Interviewer: What chemical problem does this site pose?

Designer: The target, an RNA polymerase sigma factor from the Parcubacteria group, or possibly one domain of it, offers a mostly helical surface where greasy side chains lie among acidic and basic ones. A binder has to cover the former while accommodating the latter. All the structures and binding outcomes here come from computation, not experiment.

Interviewer: The target sequence is: MAEAGSSSSDFLKLLSKIANGDKSKAEQLVSDYKDFILEEAKRCKAKYQRKYEVWCELSLDDLFAEGVVGLLQAVKDVGYWNKFSDCVRKMIKEKILAAIIREIDFKAFNSRLKEELAAYRKVRARLFRKLRRSPTIAELVKATKLSSDKVEQLEKLHQIAMDYEYE

The starting binder, with two helices at the interface, is: MSKKKKKKLKAAKNGMIFTLLQAQLYIDYLKKKGKKMTDAEKESLRRIIKRNMKRDKKILKKYL

Here is the predicted structure of the unmutated complex.
């Protein structure tokens, strides 16, 4: 962080250069925040894996990249160099946290969807054997007691999964 | 070699399509539950989806 009062004009010029696309100055700023971003990524990942009792698949490198996005966004949002330190730390934390939470929630949703697909495929297979042909959407709706929209979604997933698993 | 390469390429394409459909279904689920995402949250989700498809993208790059 730049020294207060004596270099505020120079620091603001640096931030302006970075906001306008100066890659060399941006890389230097990222380097200055490297240890903070890495420690925040470690802390956030550990905290939120405990809170949600799940494993986050994002690597520390992935979370570091999200922190860098936060750092560079803070450059565009901050007007004063004193405020920049607080702003950047907040933005780094927020981007890392958002990435962790979204990954965990998306993974949980996908696990539920895969379970639904597995159950759907069992019912579909029984109905196929009974009918000796592919069931209609209406027949599948009746057999599964799911909405028509849900059956259409699961049928799309089934067809893709069938082609994928055949490989 | 052409047969084995085609099989791996098809599997990678289908894996990516499956992941994208899961992502679309997730977004629709959030909308249905009244959980509106900001543009920043949507962008973060797109990056996560790209990372989750990383293996399939490597396969496509290797054989294309």
């Amino acid at each position: 962080m730049a020294e207060a009062g004596s270099s505020s004009s120079d620091f603001l010029k640096l931030l302006s250069k970075i906001a306008n696309g100066d890659k060399s100055k941006a890389e230097q700023l990222v380097s200055d925040y490297k240890d903070f971003i890495l420690e925040e990524a470690k802390r956030c990942k550990a905290k939120y894996q405990r809170k949600y009792e799940v494993w986050c698949e994002l690597s520390l490198d992935d979370l570091f990249a999200e922190g860098v996005v936060g750092l560079l966004q803070a450059v565009k949002d901050v007007g004063y160099w004193n405020k920049f330190s607080d702003c950047v730390r907040k933005m780094i934390k927020e981007k890392i946290l958002a990435a962790i939470i979204r990954e965990i929630d998306f993974k949980a949703f996908n696990s539920r969807l895969k379970e639904e697909l597995a159950a759907y495929r069992k019912v579909r297979a029984r109905l196929f054997r009974k009918l000796r042909r592919s069931p209609t959407i209406a027949e599948l709706v009746k057999a599964t007691k799911l909405s028509s929209d849900k059956v259409e979604q699961l049928e799309k997933l089934h067809q893709i999964a069938m082609d994928y698993e055949y490989e | 070699m052409s047969k084995k390469k085609k099989k791996k390429l098809k599997a990678a394409k289908n894996g990516m399509i499956f992941t994208l459909l899961q992502a679309q279904l997730y977004i629709d689920y959030l909308k249905k539950k009244g959980k509106k995402m900001t543009d920043a949250e949507k962008e973060s989700l797109r990056r996560i989806i790209k990372r989750n498809m990383k293996r399939d993208k490597k396969i496509l790059k290797k054989y294309l």

What happens with the binder mutations Ser44→Pro and Asp56→Ser?

Designer: Both are in helix 2. Ser44 grazes the target's Glu66 and Ala99, while Asp56 has no consistent partner. Predicted binding is far weaker, with no reliable placement of the binder. Proline may disrupt the helix, though the pair isn't separated. We keep the starting sequence as the working design.

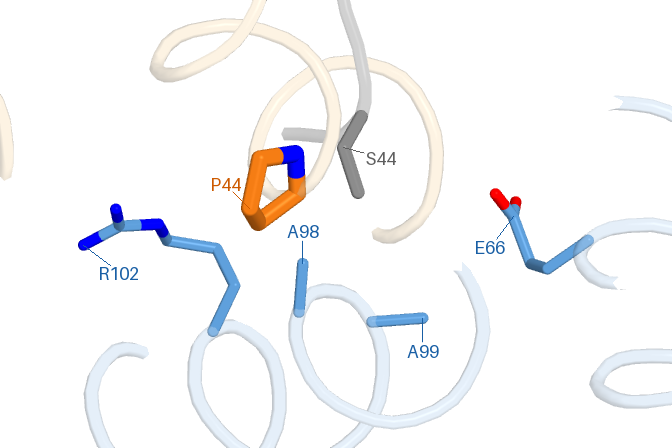
Ser44→Pro overlaid on the earlier pose near Glu66, Ala99 and Arg102, with the old side chain gray, the new one orange and target residues blue. Only one of the repeated predictions is pictured each time, with dashes for its possible hydrogen bonds; some don't hold up in repeat predictions, and the text doesn't count them.

Interviewer: And Asn52→Phe?

Designer: Asn52, in helix 2, hydrogen-bonds to the target's Glu103. The variant is predicted to bind far better and becomes the working design. The ring lies against Glu57, Glu103, Phe106 and Lys107. Covering an aromatic neighbor and the carbon stretches of charged side chains probably outweighs the lost hydrogen bond.

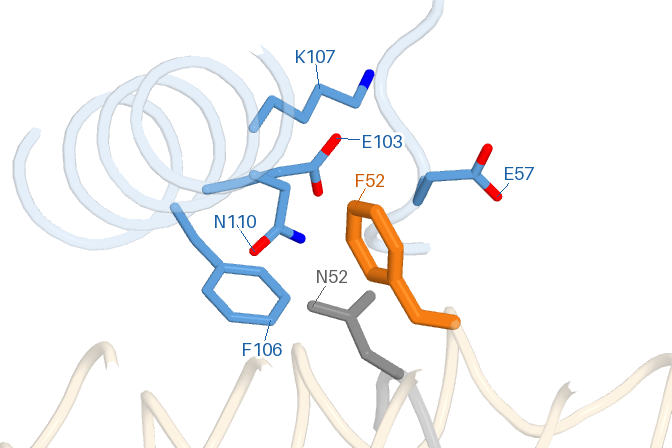
Asn52→Phe among the target's Glu57, Glu103, Phe106 and Lys107.

Interviewer: What about Leu21→Phe with Glu41→Arg?

Designer: Leu21, in helix 1, meets the target's Lys156 and Leu157; Glu41, in helix 2, forms a salt bridge with Arg102. The pair badly underperforms in silico. Phe21 adds Gln153, but Arg41 puts a positive charge against Arg102, which the binder's Arg47 also approaches. Repulsion or the ring's bulk could be responsible.

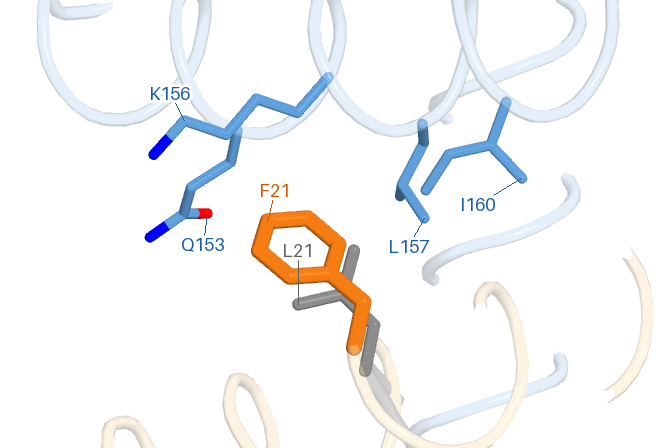
Leu21→Phe beside the target's Gln153, Lys156 and Leu157.

Interviewer: How does Leu25→Lys fare?

Designer: Leu25, in helix 1, nestles against the target's Phe109, Leu113 and Gln153. Predicted binding is much weaker. Lysine retains Phe109 and Gln153 but loses Leu113, and its charge probably sits poorly in this greasy patch.

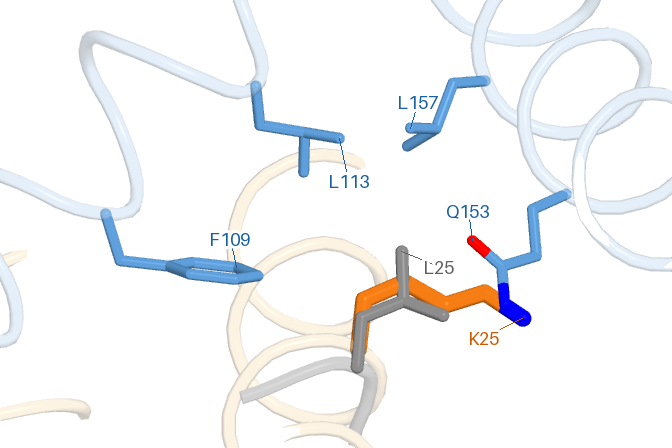
Leu25→Lys near the target's Phe109, Leu113 and Gln153.

Interviewer: Suppose Ala11→Leu comes with Phe52→Asp.

Designer: Ala11, in helix 1, brushes the target's Tyr164, and Phe52 occupies its patch around Phe106. This combination is computed to be unfavorable. Leu11 rests more fully on Tyr164, but Asp52 gives up the ring's packing and brings a negative charge near Glu57, the likelier cause.

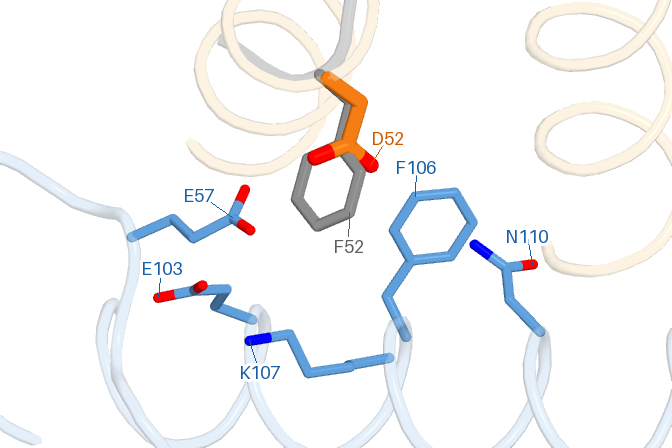
Phe52→Asp near the target's Glu57, Glu103 and Phe106.

Interviewer: What do Ala40→Asp and Lys54→Arg do?

Designer: In helix 2, Ala40 skims the target's Val69, and Lys54 lacks a steady contact. Together they are predicted to improve binding, and both enter the working design. Asp40 makes fuller contact with Val69, while Arg54 just reaches Glu57. These modest contacts don't reveal which mutation helps.

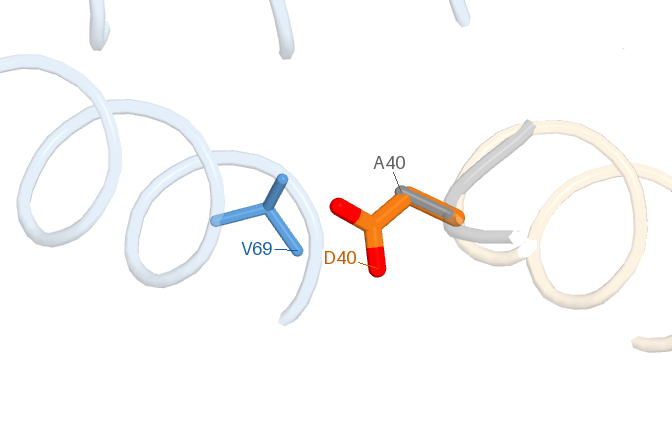
Ala40→Asp beside the target's Val69.

Interviewer: How about Tyr26→Phe, Leu45→Ala and Arg47→Tyr?

Designer: Tyr26, in helix 1, hydrogen-bonds to the target's Asp105 and leans on Phe106 and Phe109. In helix 2, Leu45 grazes Arg102, while Arg47 touches Asp62 and pairs with Glu66. The variant is predicted to bind far worse, and no dependable pose emerges. Removing both the hydroxyl and the positive charge may be costly, but blame can't be apportioned.

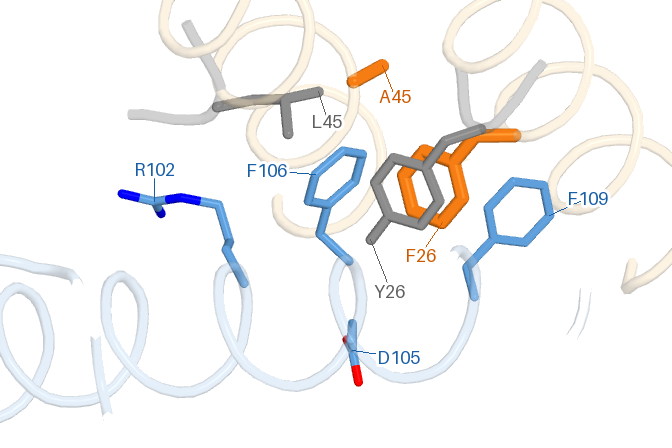
Tyr26→Phe and Leu45→Ala near the target's Arg102, Asp105, Phe106 and Phe109.

Interviewer: And Asn14→Ala?

Designer: Asn14, in helix 1, rests on the target's Tyr164. Predicted binding is essentially unchanged, so Asn14 stays. Alanine touches both Tyr164 and Asp163, suggesting the amide is dispensable.

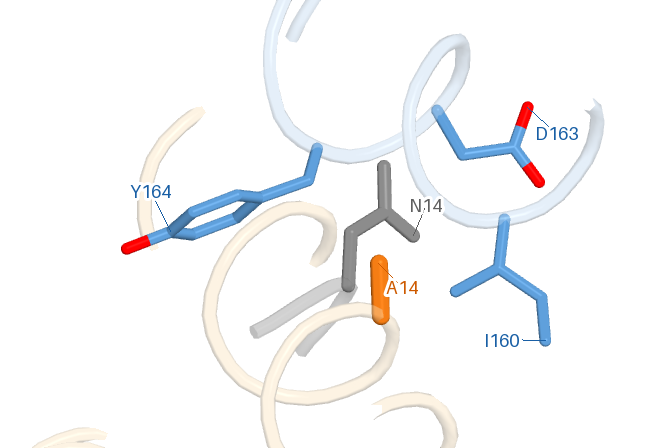
Asn14→Ala beside the target's Asp163 and Tyr164.

Interviewer: What comes of Tyr29→His, Ile48→Glu and Arg51→His?

Designer: Tyr29, in helix 1, contacts the target's Phe109. In helix 2, Ile48 sits among Leu58, Arg102, Glu103 and Phe106, while Arg51 touches Glu57, hydrogen-bonds to Ser59 and pairs with Asp62. The trio is computed to be strongly unfavorable. His29 keeps Phe109, and His51 trades the Ser59 and Asp62 links for a hydrogen bond to Glu57's backbone. Glu48 gains a salt bridge to Arg102 but loses Phe106. Putting charge in that partly greasy spot is one plausible cost.

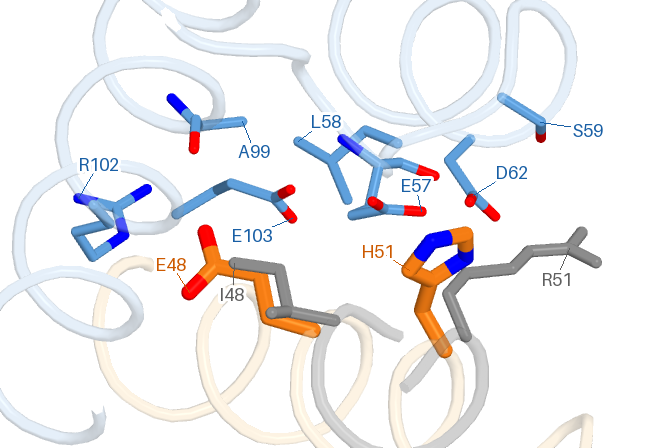
Ile48→Glu and Arg51→His near the target's Glu57, Leu58, Asp62 and Arg102.

Interviewer: And Ala11→Lys, Glu41→Gln and Arg51→Ala?

Designer: Ala11 touches the target's Tyr164, Glu41 pairs with Arg102, and Arg51 engages Glu57, Ser59 and Asp62. This variant outperforms the working design in silico and replaces it. Lys11, Gln41 and Ala51 stay against Tyr164, Arg102 and Glu57, respectively. Both salt bridges go, but the binder's Arg54 now pairs with Asp62, perhaps compensating, and Arg47 reaches Ala65. No single mutation can take the credit.

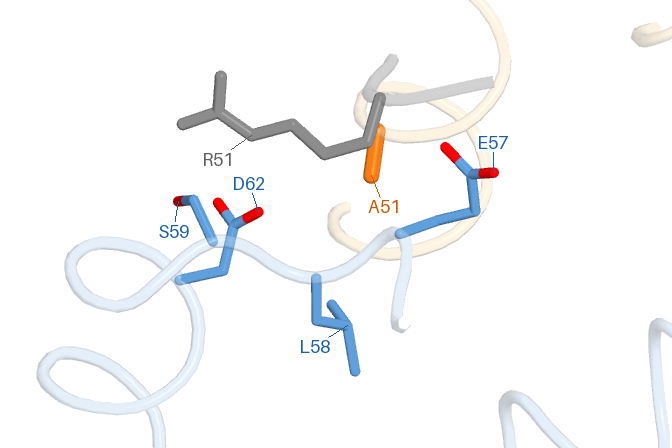
Arg51→Ala near the target's Glu57, Ser59 and Asp62.

Interviewer: What about Leu21→His, Tyr26→Thr and Ala51→Lys?

Designer: Leu21 meets the target's Lys156 and Leu157, Tyr26 spans Asp105, Phe106 and Phe109, and Ala51 touches Glu57. Predicted binding is far weaker, and the binder's position is uncertain. Losing hydrophobic surface at 21 and 26 may contribute, but there are no trustworthy contacts to check.

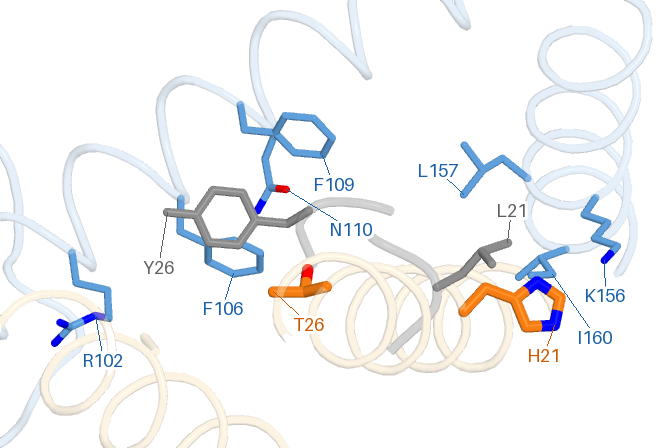
Tyr26→Thr and Leu21→His overlaid on the earlier pose near the target's Phe106, Phe109, Lys156 and Leu157.

Interviewer: How does Phe18→Ile compare?

Designer: Phe18, in helix 1, reaches the target's Leu117, Leu157 and Ile160. The variant performs about equally in silico, and Phe18 is retained. Isoleucine keeps only Ile160, but the binder's Gln22 gains contact with Phe106 and a hydrogen bond to Asn110, possibly offsetting the loss.

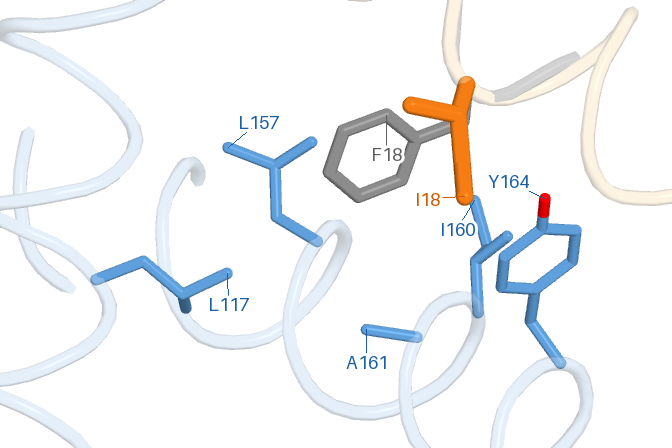
Phe18→Ile beside the target's Leu117, Leu157 and Ile160.

Interviewer: And Ile48→Ser?

Designer: Ile48 fills the space between the target's Leu58, Arg102, Glu103 and Phe106. The mutation is predicted to impair binding. Serine only brushes Leu58 and Arg102, so it seems too small and polar to do isoleucine's job.

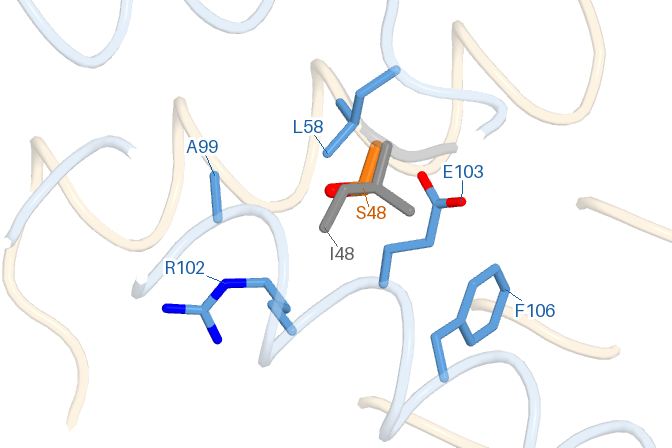
Ile48→Ser among the target's Leu58, Arg102, Glu103 and Phe106.

Interviewer: What does Arg47→Tyr do alone?

Designer: Arg47 lies along the target's Asp62 and Ala65 and forms a salt bridge with Glu66. Predicted binding is weaker. Tyrosine keeps only Ala65, and a neutral ring presumably complements this acidic stretch less well.

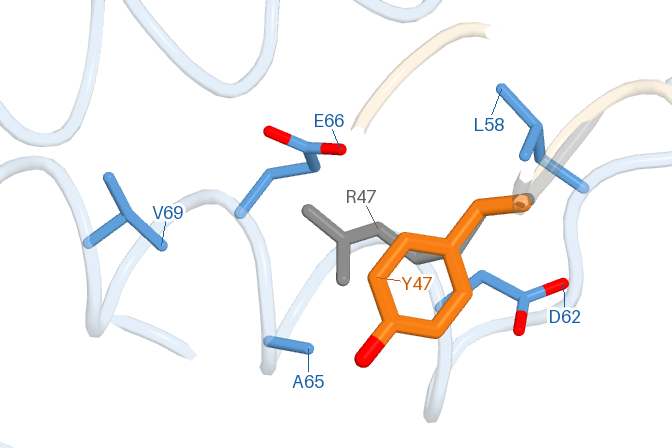
Arg47→Tyr near the target's Asp62, Ala65 and Glu66.

Interviewer: And Tyr26→Ala with Tyr29→His?

Designer: Both tyrosines contact the target's Phe109, and Tyr26 also engages Phe106 and Asp105. The pair is predicted to bind much worse. Ala26 still touches both phenylalanines but loses Asp105, while His29 has no lasting partner. Either loss could matter.

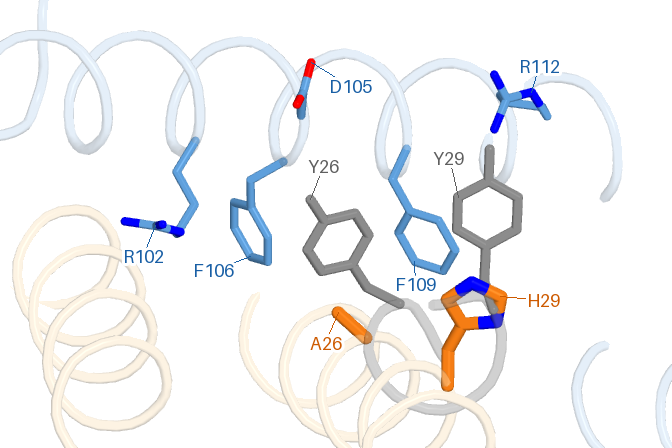
Tyr26→Ala and Tyr29→His near the target's Asp105, Phe106 and Phe109.

Interviewer: What about Tyr26→Met?

Designer: Here only Tyr26 changes, with its hydrogen bond to the target's Asp105 and its contacts with Phe106 and Phe109. The mutation is computed to be highly unfavorable. Methionine touches all three but loses the hydrogen bond. Greasy contact alone seems insufficient; the hydroxyl, the rigid ring or both probably matter.

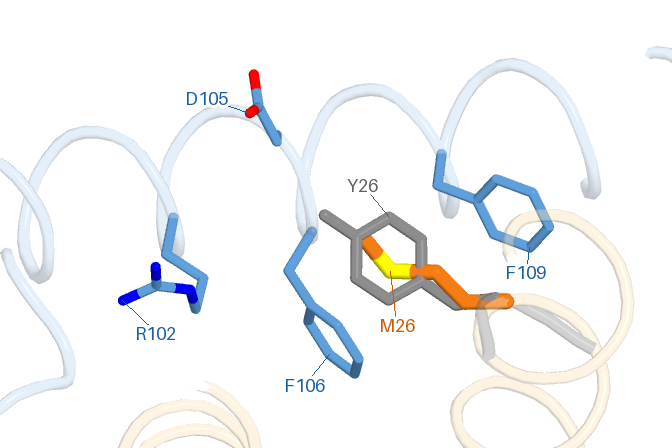
Tyr26→Met beside the target's Asp105, Phe106 and Phe109.

Interviewer: Which design is best overall?

Designer: The working design carrying Ala11→Lys, Ala40→Asp, Glu41→Gln, Arg51→Ala, Asn52→Phe and Lys54→Arg. It is predicted to bind far better than the start, with a confidently modelled interface.

Its sequence is: MSKKKKKKLKKAKNGMIFTLLQAQLYIDYLKKKGKKMTDDQKESLRRIIKAFMRRDKKILKKYL

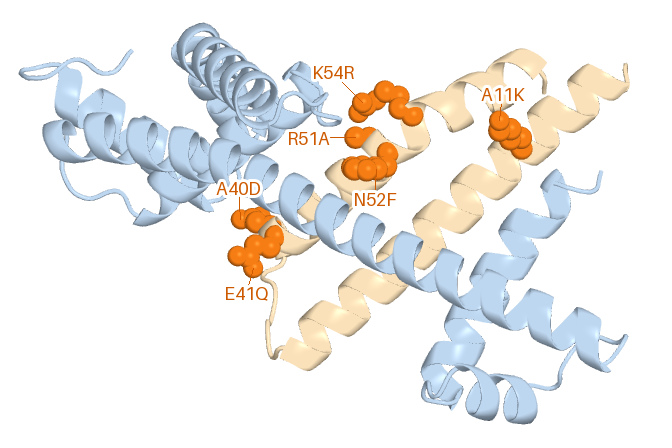
The final complex, with the target pale blue, the binder pale orange and side chains that differ from the start as orange spheres.

Interviewer: So what does this target want from a binder?

Designer: The predictions favor hydrophobic cover around the target's Phe106 and Phe109, edged with matching polar groups. On binder helix 1, that means tyrosine at 26, which also hydrogen-bonds to Asp105, and leucine at 25 against Leu113. On helix 2, they favor an aromatic ring at 52, a substantial nonpolar side chain at 48, and arginine at 47 facing Glu66.

Binder positions 14 and 18 tolerate the smaller residues tried, and salt bridges from 41 and 51 appear dispensable. Leu21 and Tyr29 are sensible to keep, though neither changes in isolation.

The predictions argue against lysine at 25, serine at 48 and replacing Tyr26 or Arg47. Less certainly, because the mutations come in groups, they disfavor proline within helix 2, acids at 48 or 52, and a positive charge facing the target's Arg102.